Target: DUF2493 domain-containing protein

Target sequence: MRVLITGGRDYSDYLALKTAMDMLPNKPSVVIHGNARGADALADRWALESGVFVLRMPALWDTQGKSAGMRRNAAMISLAFPEYCVAFPGGRGTAGMVELCRKAGIPVWVPY

Starting nanobody (VHH), numbered sequentially along the chain: EVQLVESGGGLVQPGGSLTLSCAASGFTISPYAMAWYRQAPGKKRELVAGIRSDLFASYMDSVKGRFTISRDNAKNSVYLQMNSLRAEDTAVYYCAAFMFSRRAVLSYWGQGTLVTVSS

Computed backbone of the complex, before any changes:
């Protein structure tokens, strides 16, 4: 199961993230994230410690400016084909990512 | 109607023990992952322990070795055995159920039971 992780850049609760990810019925085949601080960094750590592949999609801030984050989020869906989204606490960027997943028919789990 | 109903909360002294129960109705917990969360005053709700349908359990570090999550599918119930309680464990404890399908995740939440640990 290809799992997209989203959450705030200030999210810091690794143990909550680990416990939530460990509740999934099977290990993900890949963890997909935006390579930001916070939830993305914690998901990256969890995946590497758990022997799970990571797909990192950094935003292209230098060439795309303020729209880079939204374009990266859309690109994660169209290029990585996530089957599930796990959403941790975050702000407007996280809410936007969740909405993109729901519009694409990707199930979203909010483990908090 | 789907319900998760927690019970067993109360006032206990530091070092004491409590068993929380979560009874489910309106659905069968068997295919669900079950979890206990807690929320202390002024704090965000946190995941305390989870147990998968295959009985694999996981815990936050601060409760590991003190708390035990278990499930009894025949009784449609989940339990949290809490030993060696500390003042920091004071919170409202919530039961939650999650089922992961290829099309959706189903989530149910209880109303909570208060645990107070004070001398």
């Amino acid at each position: 199961m290809r799992v997209l992780i989203t959450g705030g850049r200030d999210y810091s609760d690794y143990l909550a993230l680990k416990t939530a990810m460990d509740m999934l019925p099977n290990k993900p085949s890949v963890v997909i994230h935006g390579n930001a601080r916070g939830a993305d960094a914690l998901a990256d750590r969890w995946a590497l410690e758990s022997g799970v592949f990571v797909l990192r999609m950094p935003a292209l801030w230098d060439t795309q400016g303020k729209s880079a984050g939204m374009r990266r989020n859309a690109a994660m869906i169209s290029l990585a084909f996530p089957e599930y989204c796990v959403a941790f606490p975050g702000g407007r960027g996280t809410a936007g990512m969740v909405e993109l997943c729901r519009k694409a028919g990707i199930p979203v789990w909010v483990p908090y | 109607e789907v319900q998760l109903v927690e019970s067993g909360g109360g006032l206990v002294q530091p070092g004491g023990s409590l068993t929380l129960s979560c009874a489910a109705s309106g659905f069968t917990i068997s295919p669900y992952a079950m979890a206990w969360y807690r929320q202390a005053p002024g704090k965000k709700r946190e995941l305390v322990a989870g147990i998968r349908s295959d009985l694999f359990a996981s815990y936050m570090d601060s409760v590991k070795g003190r708390f035990t999550i278990s499930r009894d599918n025949a009784k449609n119930s989940v339990y949290l055995q809490m030993n060696s309680l500390r003042a920091e464990d004071t919170a409202v404890y919530y039961c939650a159920a999650f089922m992961f399908s290829r099309r959706a995740v189903l989530s149910y939440w209880g109303q909570g039971t208060l645990v107070t640990v004070s001398s």

All structures and binding outcomes here are computed predictions, not measurements.

## Step 1: positions 34, 59 and 104

For the variant with Met34 to Val, Tyr59 to Phe and Ala104 to Trp, the predicted strength of binding shrinks sharply. In CDR3, Ala104 makes a backbone hydrogen bond to target Tyr84, whereas Trp104 finds no lasting contact, and the nanobody sits differently on the target. Positions 34 and 59 only graze the target before and after. The bulky indole may be responsible, but the three mutations cannot be separated. The start remains the working design.

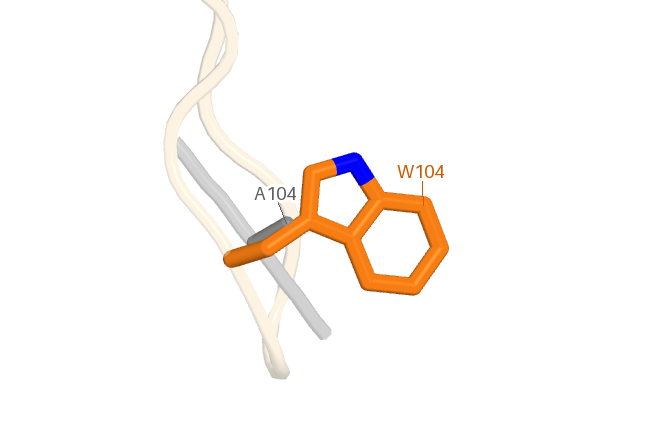
Ala104 to Trp, with the old binder laid onto the new pose, the old side chain gray and the new one orange; target residues, otherwise blue, are too distant to be drawn. The close-ups each come from a single predicted structure, whose polar contacts are dashed; only those that persist from model to model count as bonds in the text.

## Step 2: position 58

Outcome for Ser58 to Thr: binder predicted to be tighter than the working design. In CDR2, serine rests against target Thr19, and threonine also reaches Asp22 on the same target helix. The added methyl group plausibly fills a little space while preserving the hydroxyl. Elsewhere, binder Arg52 gains a hydrogen bond to the backbone of target Leu24, and binder Glu46 no longer lies near the like charge of target Asp13. Thr58 is carried forward.

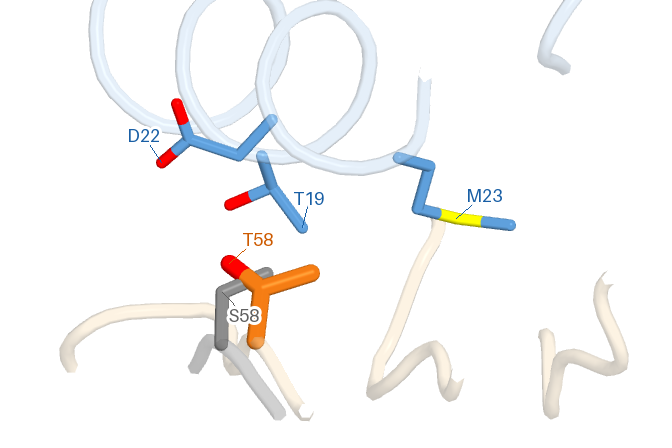
Ser58 to Thr, with target Thr19, Asp22 and Met23.

## Step 3: position 56

In the modelled complex, the Phe56 to His variant binds about as favorably as the working design. Either ring at this CDR2 position only brushes target Asp22, which may be why the added polarity matters so little. Phe56 stays.

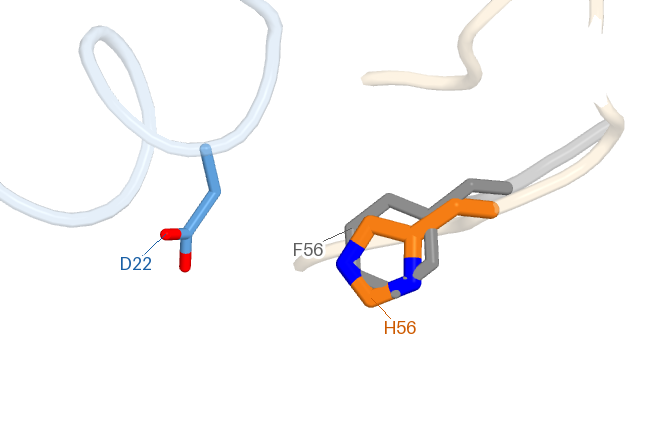
Phe56 to His beside target Asp22.

## Step 4: positions 58, 100 and 102

Combining Thr58 to Tyr, Phe100 to Leu and Arg102 to Val is a large predicted loss for binding. Phe100 in CDR3 lies against target Leu24, Pro25, Tyr84 and Trp109, and leucine retains only Pro25 and Trp109. Tyr58 adds contact with target Met23 and a hydrogen bond to the backbone of target Asp22, while position 102 stays peripheral.

Binder Ala35 and Phe98 both lose target Met23, Arg52 loses its bond to target Leu24, and Glu46 returns near target Asp13. These costs appear to outweigh whatever the tyrosine adds. None of the mutations is kept.

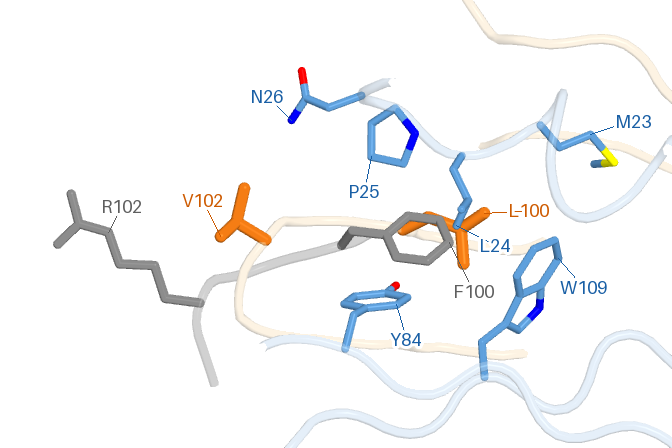
Phe100 to Leu and Arg102 to Val, with target Met23, Leu24, Pro25, Asn26, Tyr84 and Trp109.

## Step 5: positions 34, 56 and 98

With Met34 to Asp, Phe56 to Ser and Phe98 to Leu, the computed strength of binding falls. Phe98 in CDR3 spans target Met23 and Trp109, but the smaller leucine reaches only Trp109. Position 34 stays marginal, and Ser56 gives up a faint contact with target Asp22. Binder Tyr37 also loses its hydrogen bond to the backbone of target Pro111, and Thr58 trades target Thr19 for Met23. Thinner hydrophobic packing at 98 is one plausible cause. The working design is unchanged.

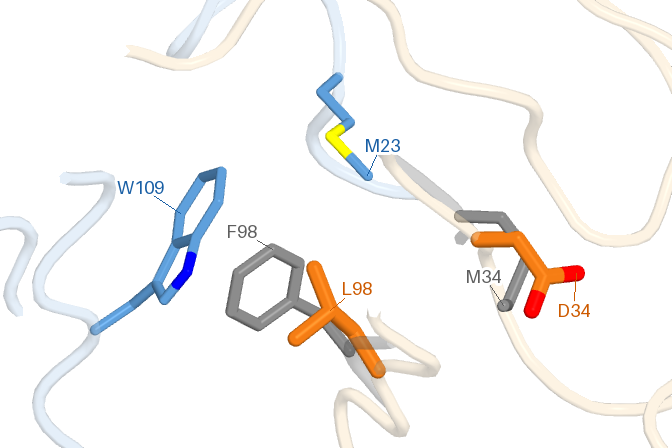
Phe98 to Leu and Met34 to Asp, with target Met23 and Trp109.

## Step 6: position 33

Outcome for Ala33 to Ile: binder expected to be tighter than the working design. Alanine in CDR1 hardly reaches target Met23, whereas isoleucine settles against both Met23 and Pro25. These target side chains are nonpolar, so a larger aliphatic group probably helps by burying them. Binder Thr58 meanwhile shifts from target Thr19 and Asp22 to Met23. Ile33 joins Thr58 in the working design.

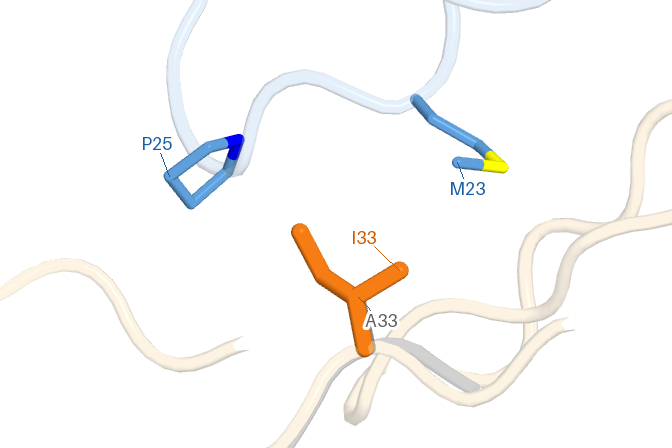
Ala33 to Ile, with target Met23 and Pro25.

## Step 7: position 33

In the modelled complex, the Ile33 to Thr variant binds less favorably than the working design. Threonine keeps target Met23 but loses Pro25. It branches like isoleucine, yet it is shorter and carries a hydroxyl, which suggests that this patch rewards reach and nonpolar surface. Ile33 stays.

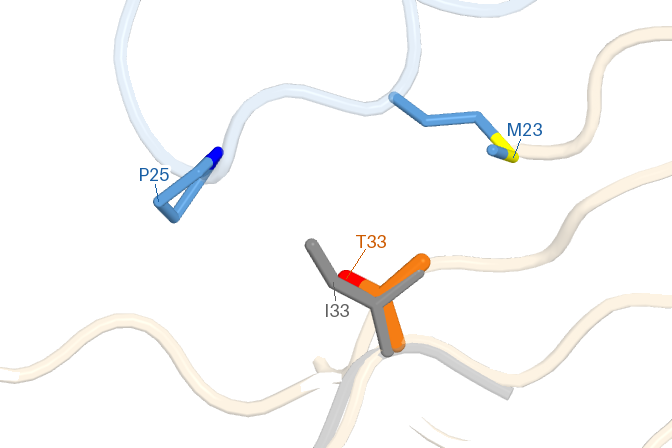
Ile33 to Thr, with target Met23 and Pro25.

## Step 8: positions 33, 56 and 101

Together, Ile33 to Thr, Phe56 to Tyr and Ser101 to Thr are a predicted loss for binding. Thr33 again misses target Pro25. Tyr56 skims target Asp22 as phenylalanine does, and Thr101 preserves the backbone hydrogen bond to target Tyr84. Binder Arg52 loses a hydrogen bond to the backbone of target Asp22. Since Thr33 is unfavorable alone, it could account for the result. The set is dropped.

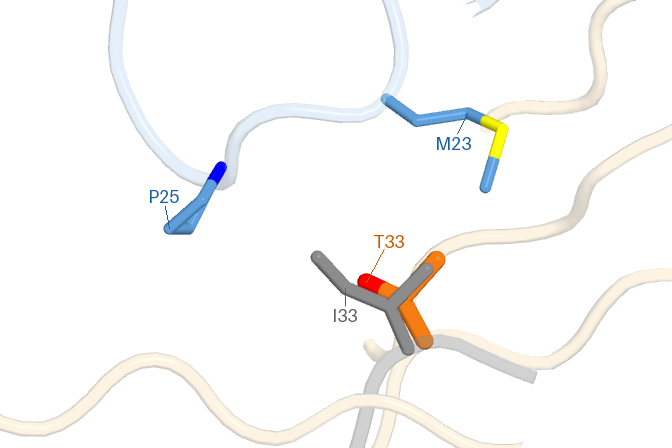
Ile33 to Thr in the triple variant, with target Met23 and Pro25.

## Step 9: position 105

For the Val105 to Asn variant, the predicted strength of binding drops steeply. Valine in CDR3 nestles among target Tyr84, Val108 and Trp109. The variant cannot be placed reliably on the target, so its contacts are unknown. A likely explanation is that a polar amide sheds water in this hydrophobic site without finding hydrogen bond partners in return. Val105 is retained.

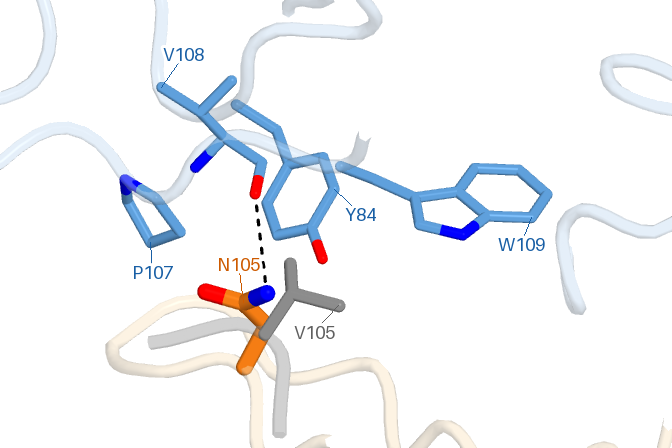
Val105 to Asn, with target Tyr84, Pro107, Val108 and Trp109.

## Step 10: positions 30, 33 and 99

Outcome for Ser30 to Thr, Ile33 to Thr and Met99 to Leu: binder predicted to be far looser than the working design. Thr33 once more loses target Pro25, while positions 30 and 99 have no stable target contact in either design. The contacts do not explain why the drop exceeds that for Thr33 alone. Nothing is carried forward.

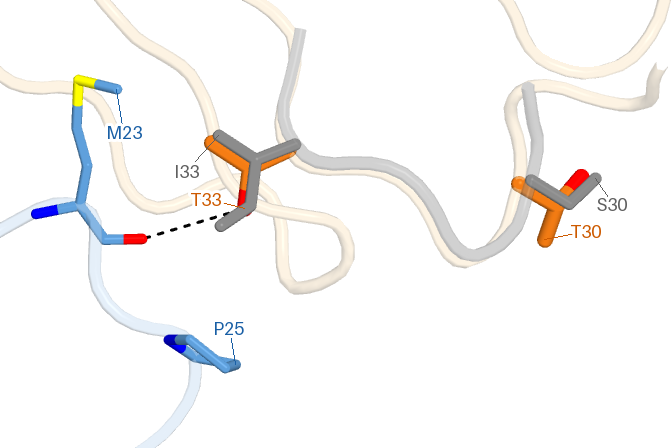
Ile33 to Thr and Ser30 to Thr, with target Met23 and Pro25.

## Step 11: position 33

In the computed complex, the Ile33 to Trp variant binds much less favorably than the working design. Tryptophan keeps target Met23 and Pro25 and adds Leu24, but binder Arg52 loses its hydrogen bonds to the backbone of target Asp22 and Leu24. The indole may crowd this stretch of the target, so that touching more residues comes at the expense of fit. Ile33 stays.

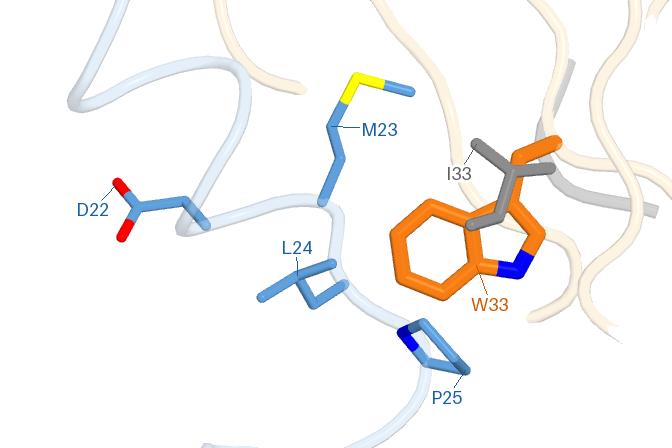
Ile33 to Trp, with target Asp22, Met23, Leu24 and Pro25.

## Step 12: positions 56, 98 and 101

The combination of Phe56 to Asn, Phe98 to Tyr and Ser101 to Thr is a predicted gain for binding. By this stage Phe98 leans only on target Trp109, and tyrosine engages both Trp109 and Met23. Asn56 makes no consistent contact, and Thr101 keeps the backbone bond to target Tyr84.

Binder Thr58 regains target Thr19. In exchange, Tyr37 loses its bond to target Pro111, and Arg52 loses its bond to target Asp22 and its contact with target Met23. The restored aromatic bridge at 98 may contribute, but no variant isolates it. All three mutations enter the working design.

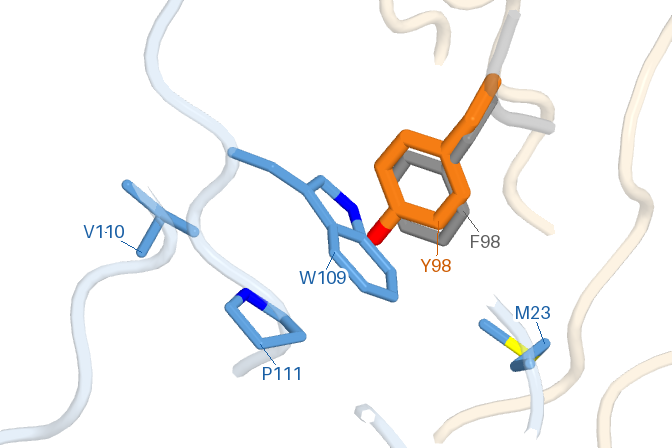
Phe98 to Tyr, with target Met23, Trp109, Val110 and Pro111.

## Step 13: position 105

For Val105 to Asn on the updated working design, the expected strength of binding shrinks greatly. Valine still sits against target Tyr84, Val108 and Trp109, and the asparagine variant again yields no trustworthy placement. The same result in two backgrounds supports a need for a nonpolar side chain here. Val105 stays.

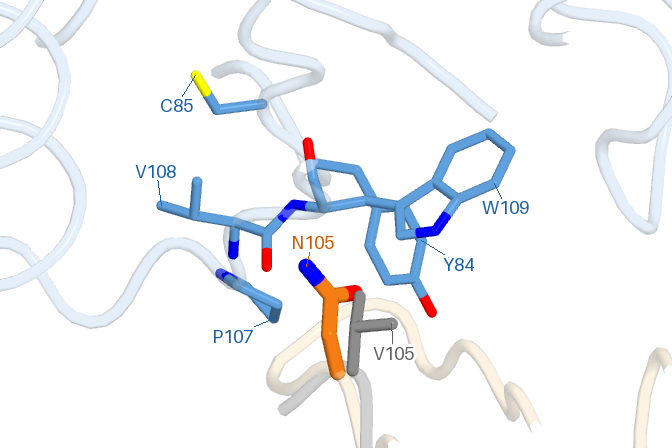
Val105 to Asn, laid onto the earlier design's pose, with target Tyr84, Cys85, Pro107, Val108 and Trp109.

## Step 14: position 103

Outcome for Arg103 to Met: binder predicted to be on par with the working design. Both side chains make only glancing contact with target Pro107, so the positive charge at this CDR3 position seems to contribute little. Arg103 is kept.

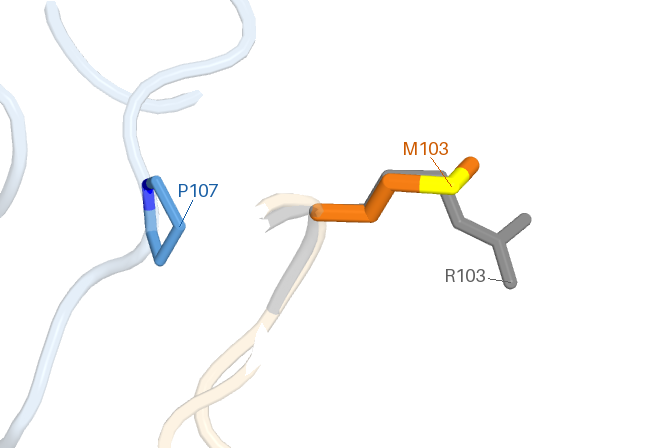
Arg103 to Met beside target Pro107.

## Step 15: position 33

In the modelled complex, the Ile33 to Thr variant binds less favorably than the current working design. This time threonine loses target Pro25 and scarcely meets Met23, and binder Ala35 also comes away from that methionine. Binder Tyr37, Arg52 and Thr58 recover contacts with target Pro111, Met23 and Asp22, respectively, but these apparently do not replace the nonpolar packing from CDR1. Ile33 remains.

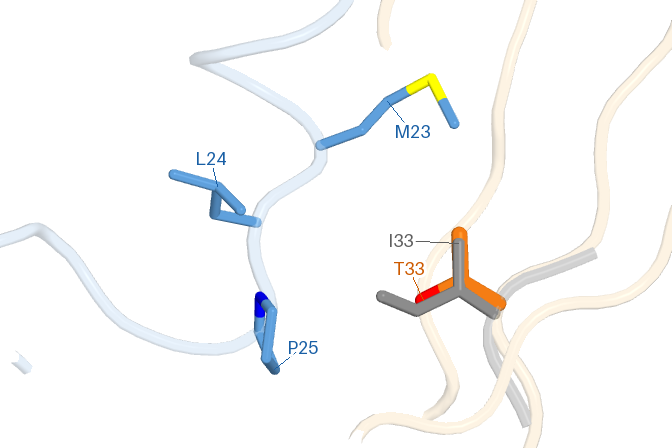
Ile33 to Thr, with target Met23, Leu24 and Pro25.

## Step 16: position 100

Phe100 to Leu is a large computed loss for binding. The phenyl ring contacts target Met1, Leu24, Pro25, Tyr84 and Trp109, and leucine lets go of Met1 and Leu24. The effect spreads: binder Ile33 loses target Pro25, and binder Ala35 and Tyr98 lose target Met23. Contacts gained by binder Tyr37, Arg52 and Val105 do not compensate.

The broad, flat ring probably helps seat the surrounding interface, and its removal could also explain much of step 4. Phe100 is retained.

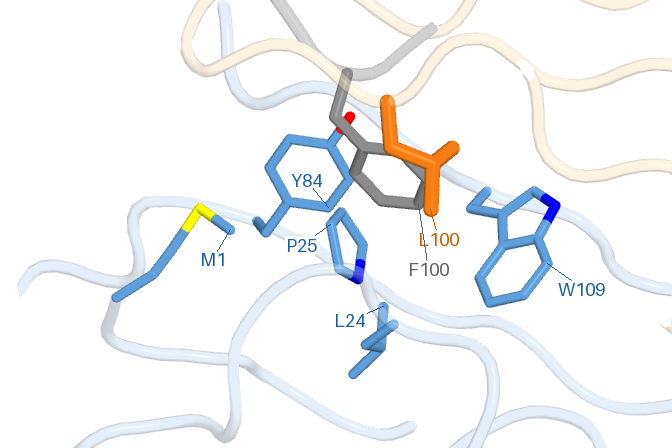
Phe100 to Leu, with target Met1, Leu24, Pro25, Tyr84 and Trp109.

## Step 17: position 50

For the Gly50 to Lys variant, the predicted strength of binding falls sharply. Glycine in CDR2 lies just within reach of target Met23, and the lysine variant has no dependable bound arrangement from which to read contacts. There is probably too little room for a long, charged side chain beside this methionine. Gly50 stays.

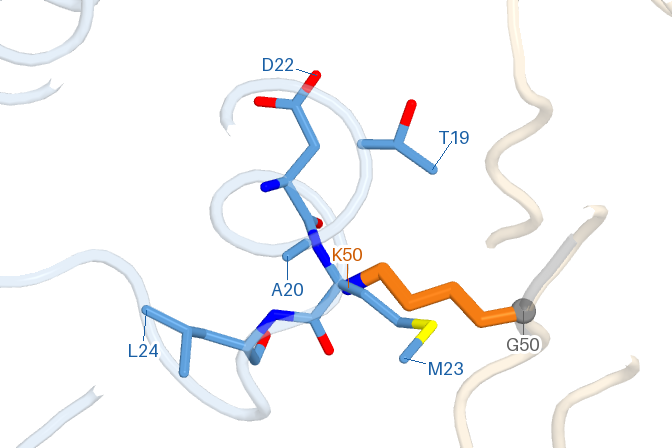
Gly50 to Lys, laid onto the earlier design's pose, with target Thr19, Ala20, Asp22, Met23 and Leu24.

## The resulting design

The best design overall is the one from step 12, which differs from the start by Ala33 to Ile, Phe56 to Asn, Ser58 to Thr, Phe98 to Tyr and Ser101 to Thr. It is predicted to bind far better than the start, and its interface is modelled with confidence.

Final sequence: EVQLVESGGGLVQPGGSLTLSCAASGFTISPYIMAWYRQAPGKKRELVAGIRSDLNATYMDSVKGRFTISRDNAKNSVYLQMNSLRAEDTAVYYCAAYMFTRRAVLSYWGQGTLVTVSS

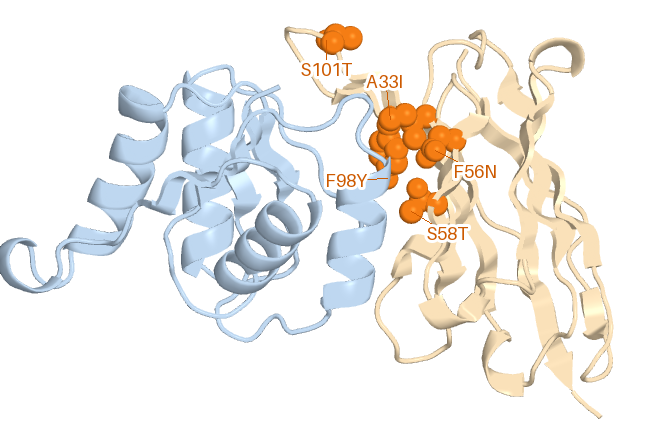
The whole final complex, with the target pale blue, the binder pale orange and the side chains that differ from the start as orange spheres.

## What this target wants from a binder

The predictions favor close nonpolar packing over target Met23, Pro25, Tyr84 and Trp109. CDR3 supplies much of it, with an aromatic ring at Phe100 and a compact hydrophobic side chain at Val105. Binder Tyr98 links target Met23 and Trp109, although its benefit is seen only alongside other mutations. In CDR1, position 33 does best with a medium-sized aliphatic group: isoleucine outranks alanine, threonine and tryptophan.

Around this core, threonine is preferred to serine at binder position 58, against the target helix. Binder Arg52 hydrogen bonds to the backbone of target Leu24, and the binder backbone at 101 bonds to target Tyr84 with either serine or threonine. Binder Ala35, Tyr37, Leu47 and Asp61 complete the modelled interface but are never varied. Peripheral positions 56 and 103 tolerate the single mutations tried.

The predictions argue against shrinking Phe100 to leucine, putting polar groups at 33 or 105, oversizing position 33, and replacing Gly50 with a long, charged residue. They favor side chains that fill the available nonpolar space without disturbing their neighbors.